Nanobody edits against a protein adenylyltransferase

The target is a protein adenylyltransferase, or possibly one domain of it. Its site is a largely helical surface with neighbouring loops, where charged and polar side chains surround small hydrophobic patches.

Target sequence: MDKSDLLRKKRTKILQAAAEHGAYNVRIFGSVARGEADESSDFDFLVDMEPGRSLLDLGGLLMDLQDLLGCPVDVVTERGLRKRIRDQVLKEAVAL

Starting nanobody binder: EVQLVESGGGVVQPGGSLRLSCAASGFSLSDEDVYWYRQAAGIERELIASITDDGDTWYVDSVKGRFTISRDNSENTMYLQMNSLRAEDTGLYYCAASEWRGGYITIYWGQGTLVTVSS

Predicted complex (target, then binder):
Amino acid sequence: MDKSDLLRKKRTKILQAAAEHGAYNVRIFGSVARGEADESSDFDFLVDMEPGRSLLDLGGLLMDLQDLLGCPVDVVTERGLRKRIRDQVLKEAVAL
Amino acid sequence: EVQLVESGGGVVQPGGSLRLSCAASGFSLSDEDVYWYRQAAGIERELIASITDDGDTWYVDSVKGRFTISRDNSENTMYLQMNSLRAEDTGLYYCAASEWRGGYITIYWGQGTLVTVSS
Repeated sequence: MDKSDLLRKKRTKILQAAAEHGAYNVRIFGSVARGEADESSDFDFLVDMEPGRSLLDLGGLLMDLQDLLGCPVDVVTERGLRKRIRDQVLKEAVAL
Repeated sequence: EVQLVESGGGVVQPGGSLRLSCAASGFSLSDEDVYWYRQAAGIERELIASITDDGDTWYVDSVKGRFTISRDNSENTMYLQMNSLRAEDTGLYYCAASEWRGGYITIYWGQGTLVTVSS
């Protein structure tokens, strides 16, 4: 199953997992967002976090999304992006 | 062409109940996943409830046991029954739906209905 079809099938579950960890404004970036993904590609998620949430919440979300999607994922916030790549990521990011 | 129109908001005392409605036109709610979000002042929208096209429901912990999402396919309308309301439930309530066409997703939002919980 290609990455786009998996996102379609799992979109609601992805949003639910994010909400359970206090994450919102869920976006995809990287090779999946650019249409360049292959079987070995990760999913790269960009989220905003509710005030008071910690790195433990981000880590929990990462683990839940890996379990849900059956492949490696990364989960970052805008402030967690290096300044050098932040504009590129925000430009290519696609909302779920 | 596609519209979602919320109604049923108002002012209610703590412990009270409200039933929100979301009427859809231009697409069928039964074919898609549908959602309720709420937005308190100064805070981003949060997903609080969802129902999938096959009827599976989900609620965020803060509303479990108090809120019930449902859908009436014959009226193309979804509902949020809100019981045991608390001051922290005050906010704008939005319904949303997604529609998949040709590999693309479009997200439709209502305009919001205001719920105020105060003594």

All structures and binding effects here are computed estimates, and none has been tested by experiment. Numbering is sequential along each chain, not by an antibody scheme. Each mutant is made from and compared with the reference, the best design so far, which at first is the starting nanobody.

In the binder's CDR3 loop, Ser98 grazes target Arg11 and Ile107 rests against it. Does the p.Ser98Glu/p.Ile107Ser mutant bind more tightly than the reference?

Prediction: No, binding is far weaker, and the edits are dropped. The mutant has no reliable modelled position on the target. Glutamate may fit poorly, or serine may give up useful hydrophobic contact; the pair cannot separate these effects.

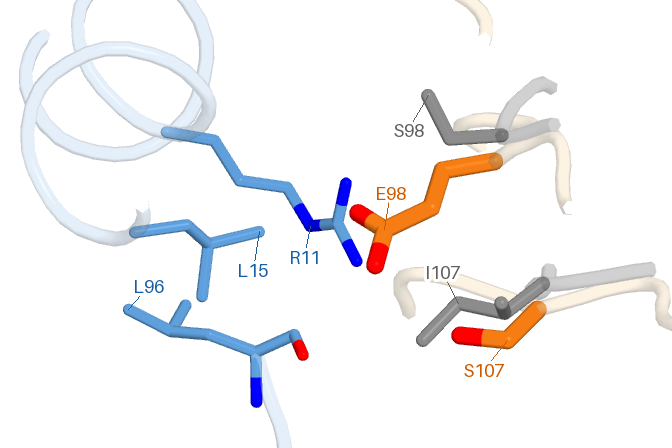
Edits p.Ser98Glu/p.Ile107Ser laid onto the earlier pose, with old side chains gray, new ones orange, and target Arg11, Leu15 and Leu96 blue. Throughout, dashed lines are the polar contacts of just the one model drawn; the text goes by what most predictions agree on, which may be fewer bonds.

Binder Asp31, in CDR1, has no lasting target contact, while Ser98 brushes target Arg11. How is binding affected by p.Asp31Asn/p.Ser98Asn?

Prediction: Hardly at all, so the reference stays. Asn31 also makes no steady contact. Asn98 lies against target Arg11 and hydrogen-bonds to it, but the new contact brings no net gain in this combination.

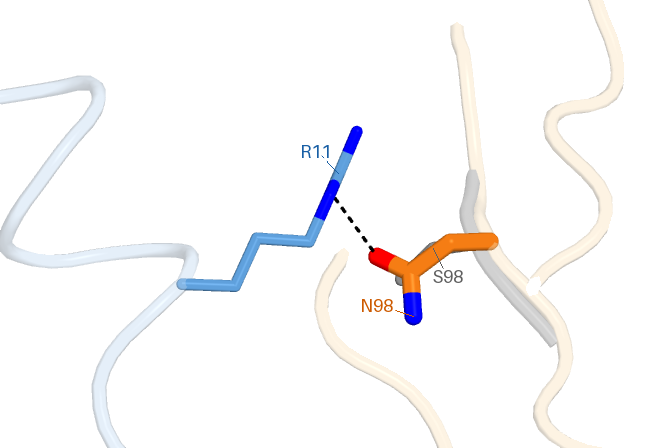
Edit p.Ser98Asn beside target Arg11.

Binder Ser98, at the edge of target Arg11, now changes alone. If the binder carries p.Ser98Asp, does binding get stronger?

Prediction: No, it weakens sharply, and serine stays. No dependable bound arrangement emerges. Both mutants with an acid here fare badly, which suggests that a nearby arginine is not enough to repay the cost of stripping water from a carboxylate.

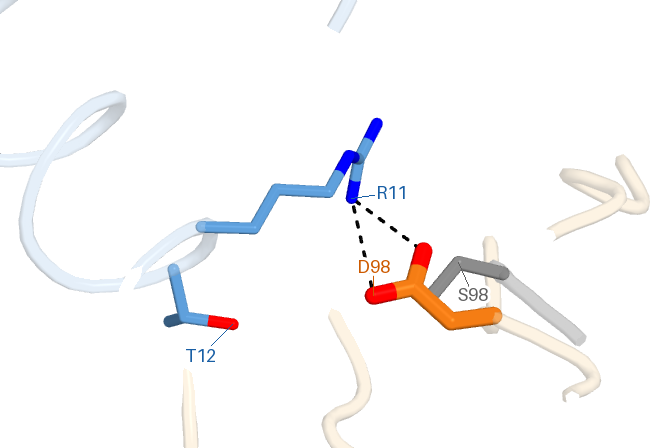
Edit p.Ser98Asp with target Arg11 and Thr12.

Neither Leu29 nor Asp31 in the binder's CDR1 touches the target consistently. Would p.Leu29Ile/p.Asp31Asn bind more weakly than the reference, or more strongly?

Prediction: More strongly, most likely, and this mutant becomes the reference. Neither new residue makes steady contact, so contacts do not explain the gain. An effect on loop shape is possible.

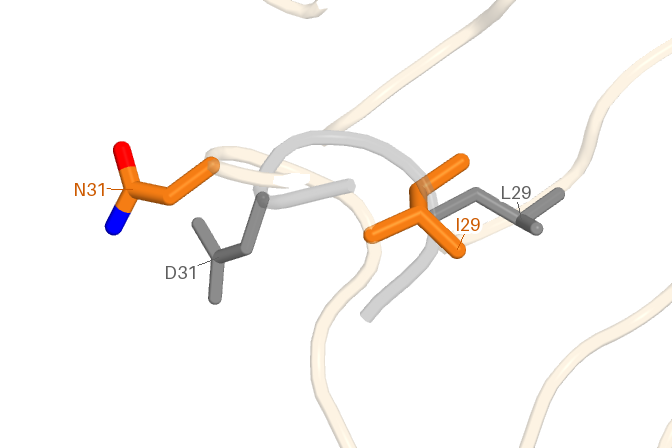
Edits p.Leu29Ile/p.Asp31Asn, with no target residue close enough to draw.

Binder Tyr35, in CDR1, hydrogen-bonds to target Arg11 and Thr12 and presses against Thr12 and Leu15. Is p.Tyr35Asp good or bad news for binding?

Prediction: Bad news; binding suffers greatly, and tyrosine stays. The binder's placement becomes uncertain. Aspartate probably lacks both the reach for those hydrogen bonds and the ring surface that covers the helix.

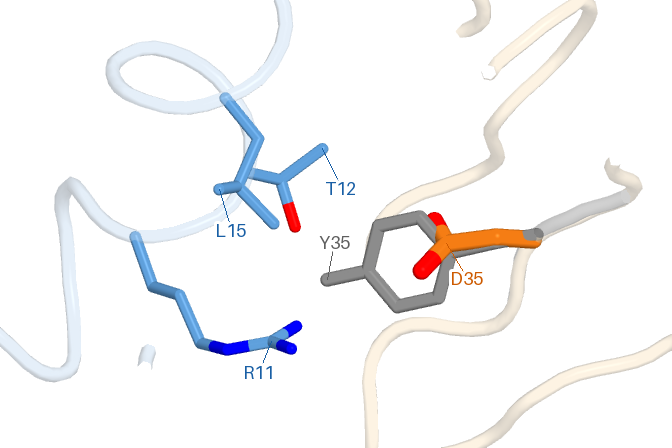
Edit p.Tyr35Asp with target Arg11, Thr12 and Leu15.

In the current reference's CDR3, Ile105 leans on target Arg11, and Ile107 now lies against target Leu96. Does p.Ile105Gln/p.Ile107Trp bind more tightly?

Prediction: No, binding is much weaker, and neither edit is kept. Gln105 touches and hydrogen-bonds to target Arg11, while Trp107 meets target Leu15 instead of Leu96. The bulky ring may disturb the fit, though either edit could be responsible.

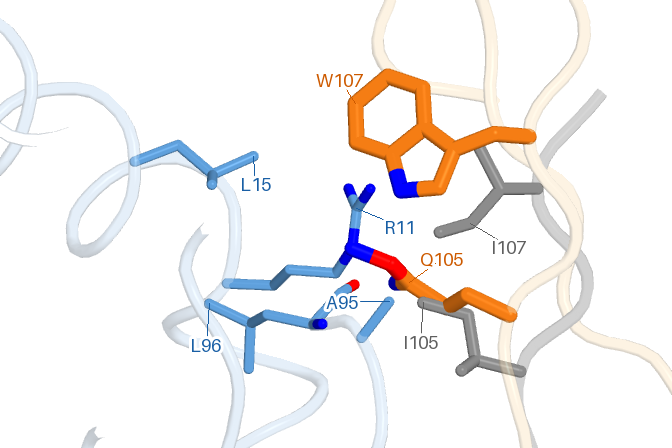
Edits p.Ile105Gln/p.Ile107Trp with target Arg11, Leu15, Ala95 and Leu96.

Binder Trp58, in CDR2, covers target Gln16, Ala19 and Glu20 and hydrogen-bonds to Glu20. How does p.Trp58Tyr affect binding?

Prediction: Very negatively, so tryptophan stays. The modelled complex has no well-defined arrangement. Tyrosine is aromatic too, but its smaller ring and differently placed donor probably cannot reproduce the indole's fit.

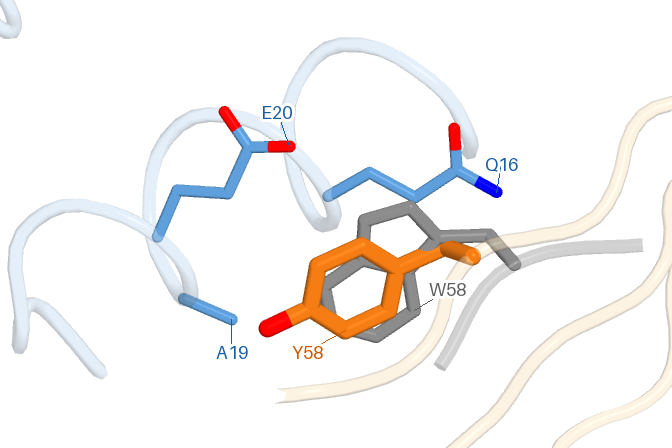
Edit p.Trp58Tyr with target Gln16, Ala19 and Glu20.

In the binder's CDR3, Trp100 lies across target Leu7, Arg8 and Arg11, and Ile105 also meets Arg11. With p.Trp100Phe/p.Ile105Ala, would binding get stronger?

Prediction: No, it would weaken greatly, and the reference holds. Phe100 retains only target Arg8, while Ala105 just skims target Arg11, Ala95 and Leu96. Both side chains shrink, so lost packing is a likely cause.

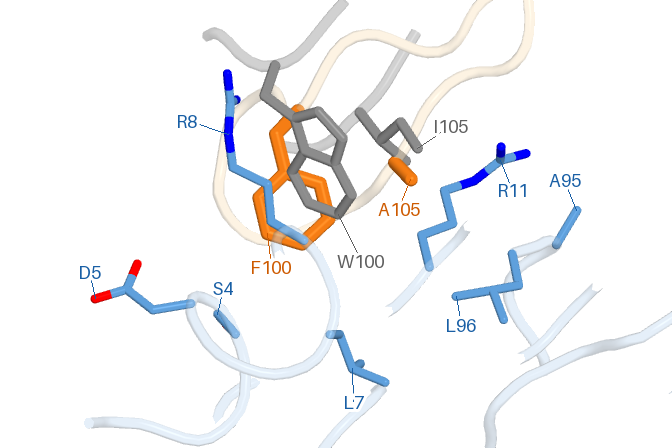
Edits p.Trp100Phe/p.Ile105Ala with target residues including Leu7, Arg8, Arg11 and Leu96.

Binder Tyr35 engages target Arg11, Thr12 and Leu15, while binder Trp100 covers target Leu7, Arg8 and Arg11. Would p.Tyr35Asp/p.Trp100Tyr make binding weaker or stronger?

Prediction: Far weaker, most likely, and the pair is discarded. No trustworthy pose results. Asp35 is already damaging alone, so this says little about Tyr100.

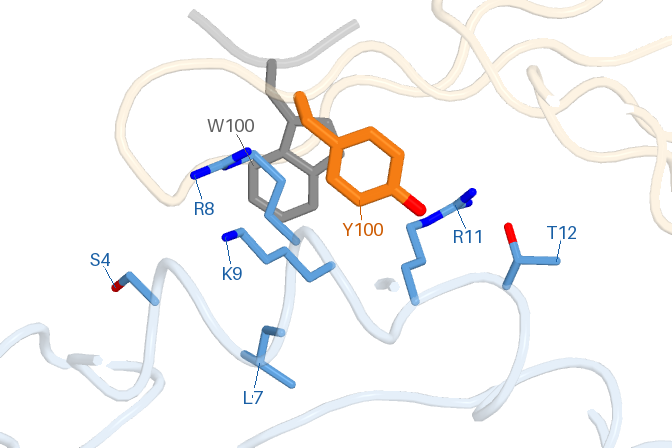
Edit p.Trp100Tyr laid onto the earlier pose, near target Leu7, Arg8 and Arg11.

Binder Asp56, in CDR2, forms a salt bridge with target Lys13. Is p.Asp56Asn good or bad news for binding?

Prediction: Bad news; binding declines, and aspartate stays. Asn56 has no persistent target contact. Because the two side chains are similar in size, the lost negative charge is the likely cause.

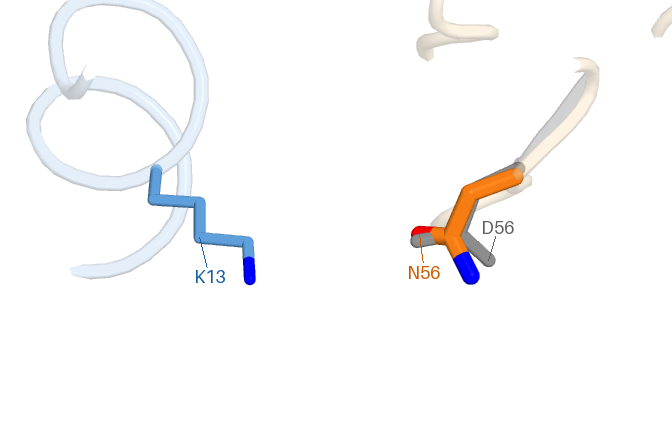
Edit p.Asp56Asn beside target Lys13.

Binder Trp58 sits over target Gln16, Ala19 and Glu20, and binder Ile107 meets target Leu96. Does p.Trp58Tyr/p.Ile107Trp bind more tightly than the reference?

Prediction: No, it binds far more weakly and is set aside. The binder cannot be placed with confidence. Tyr58 alone could account for this, leaving the effect of Trp107 unresolved.

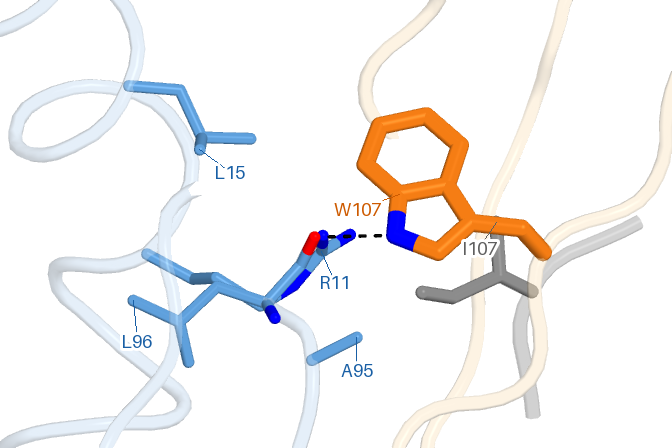
Edit p.Ile107Trp with target Arg11, Leu15, Ala95 and Leu96.

Binder Ile107, resting on target Leu96, next changes by itself. How is binding affected by p.Ile107Leu?

Prediction: Very negatively, and isoleucine stays. The bound position is again poorly defined. Leucine has the same size but branches farther from the backbone, so shape or backbone preference probably matters here beyond hydrophobicity.

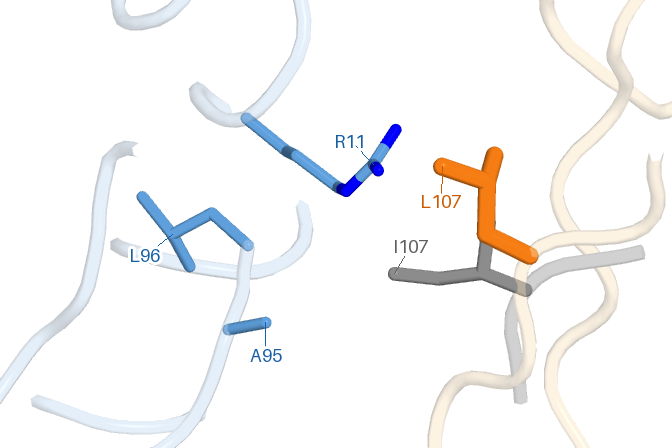
Edit p.Ile107Leu with target Arg11, Ala95 and Leu96.

Binder Ser98 still makes only glancing contact with target Arg11. If the reference carries p.Ser98Asn, does binding get stronger?

Prediction: Yes, it does, and Asn98 joins the reference. It nestles against target Arg11 and hydrogen-bonds to it, plausibly because a neutral amide is easier to bury than an acid. The earlier mutant with Asn98, which shows no gain, differs from this one only in having Leu29, so the benefit appears to depend on the rest of the binder.

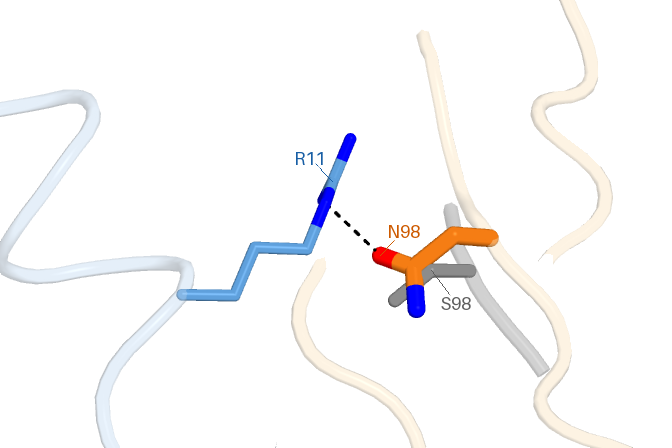
Edit p.Ser98Asn with target Arg11.

Binder Trp58 spans target Gln16, Ala19 and Glu20, and in this reference Trp100 rests on target Arg8. Would p.Trp58His/p.Trp100Tyr bind more weakly or more strongly?

Prediction: Much more weakly, most likely, so both tryptophans stay. No convincing complex emerges. Smaller rings may cover too little of the helix, though neither edit is isolated.

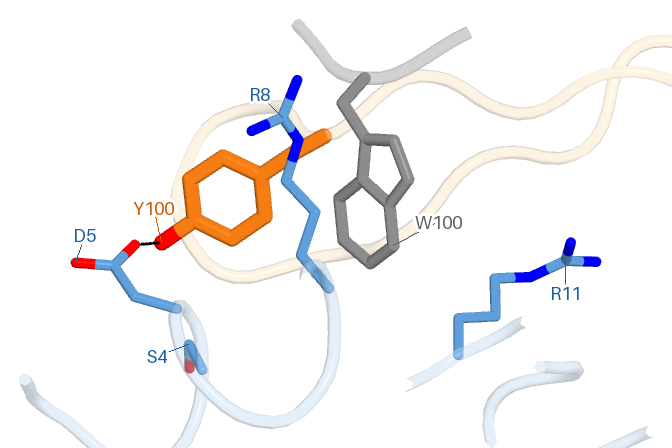
Edit p.Trp100Tyr with target Ser4, Asp5, Arg8 and Arg11.

Binder Asp33, in CDR1, hydrogen-bonds to target Thr12, and binder Trp100 contacts target Arg8. Is p.Asp33Gln/p.Trp100Tyr good or bad news for binding?

Prediction: Bad news; binding falls steeply, and the reference is unchanged. The pose is too uncertain to assign contacts. The longer glutamine may miss target Thr12, or tyrosine may pack less well, but Tyr100 has no solo test to settle the matter.

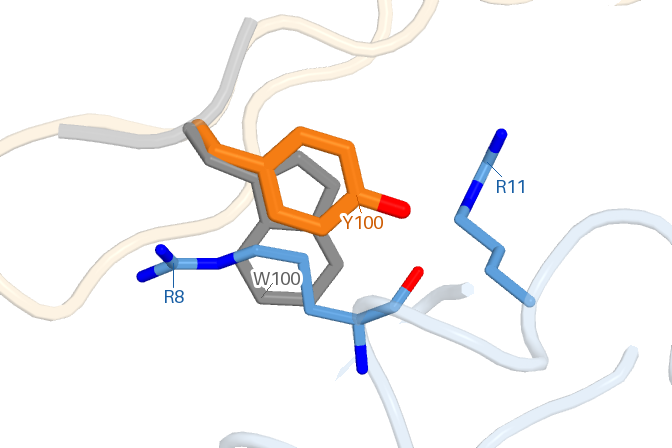
Edit p.Trp100Tyr laid onto the earlier pose, with target Arg8 and Arg11.

In the binder's CDR3, Gly103 has no regular target contact, and Ile105 lies against target Arg11. Does p.Gly103Arg/p.Ile105Pro bind more tightly than the reference?

Prediction: Yes, it binds more tightly, and both edits are carried forward. Arg103 makes a backbone hydrogen bond to target Ser4 and rests on target Gly35, while Pro105 touches target Arg11 and Leu96. Between them, the unchanged binder Tyr104 gains contact with target Ala33 and Val94 and a hydrogen bond to the Ala33 backbone. Removing glycine and adding proline may steady the loop in a useful shape, but the credit belongs to the pair.

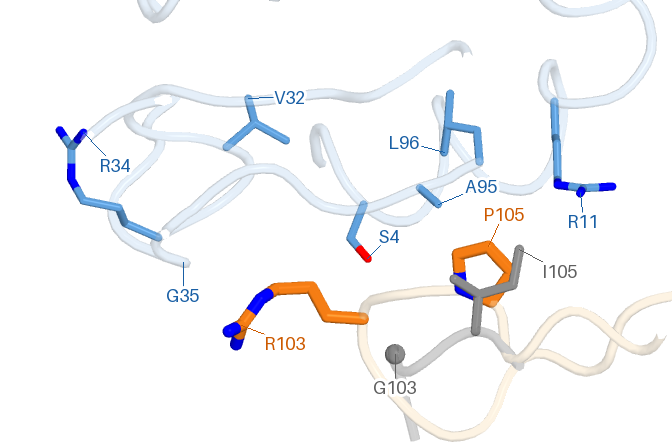
Edits p.Gly103Arg/p.Ile105Pro with target residues including Ser4, Arg11, Gly35 and Leu96.

Binder Arg103 now touches target Gly35 and has its backbone hydrogen bond to target Ser4. How does p.Arg103Lys affect binding?

Prediction: It makes little difference, and arginine stays. Lys103 leans on target Ser4 without that bond, and binder Tyr104 gains a hydrogen bond to the backbone of target Gly35. Either long, positive side chain seems acceptable.

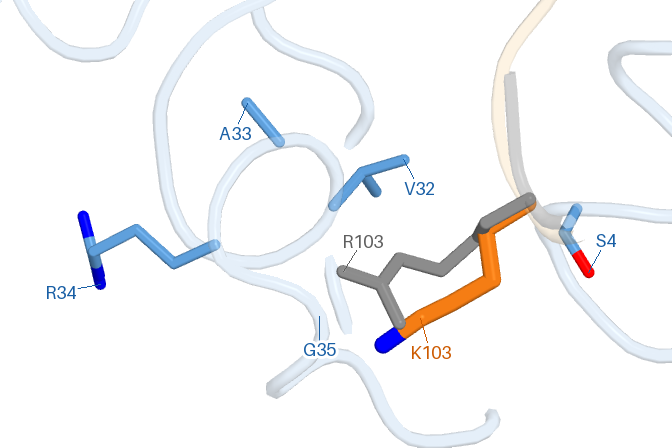
Edit p.Arg103Lys with target Ser4, Val32, Ala33, Arg34 and Gly35.

The best design overall carries p.Leu29Ile/p.Asp31Asn/p.Ser98Asn/p.Gly103Arg/p.Ile105Pro. It is predicted to bind far better than the starting nanobody, with a confidently modelled interface.

Final sequence: EVQLVESGGGVVQPGGSLRLSCAASGFSISNEDVYWYRQAAGIERELIASITDDGDTWYVDSVKGRFTISRDNSENTMYLQMNSLRAEDTGLYYCAANEWRGRYPTIYWGQGTLVTVSS

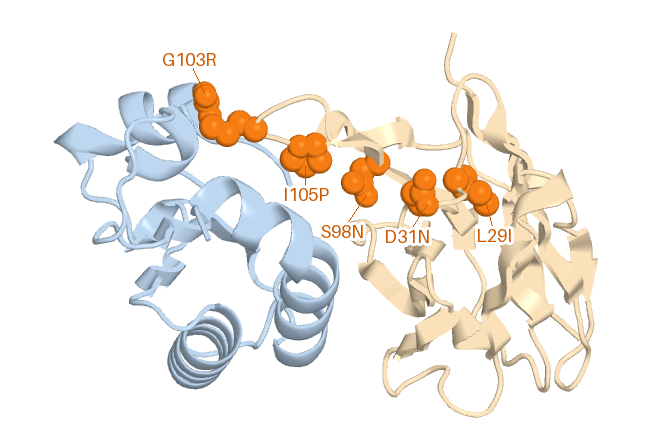
The whole final complex, with the target pale blue, the binder pale orange, and side chains that differ from the start as orange spheres.

Against this target, the predictions favor large aromatic side chains along the helix: binder Trp100 over target Leu7, Arg8 and Arg11, binder Tyr35 at target Arg11, Thr12 and Leu15, and binder Trp58 over target Gln16, Ala19 and Glu20. Binder Asp33 and Ser50 add hydrogen bonds to target Thr12 and Gln16, respectively. Framework Leu47 covers target Leu15 and Ala19, though neither it nor Ser50 is varied. Aspartate is preferred to asparagine at binder position 56, even though its salt bridge is absent from the final model.

In CDR3, they favor a neutral amide at 98 beside target Arg11, isoleucine at 107 against target Ala95 and Leu96, and arginine or lysine at 103 together with Pro105, a combination in which binder Tyr104 reaches the target backbone. Binder Ile29 and Asn31 are favored as a pair despite making no steady contact. The predictions argue against acids at binder positions 35 and 98, a smaller ring at 58, and even the close substitute leucine at 107. Shrinking Trp100 also looks risky, although that evidence comes only from paired edits.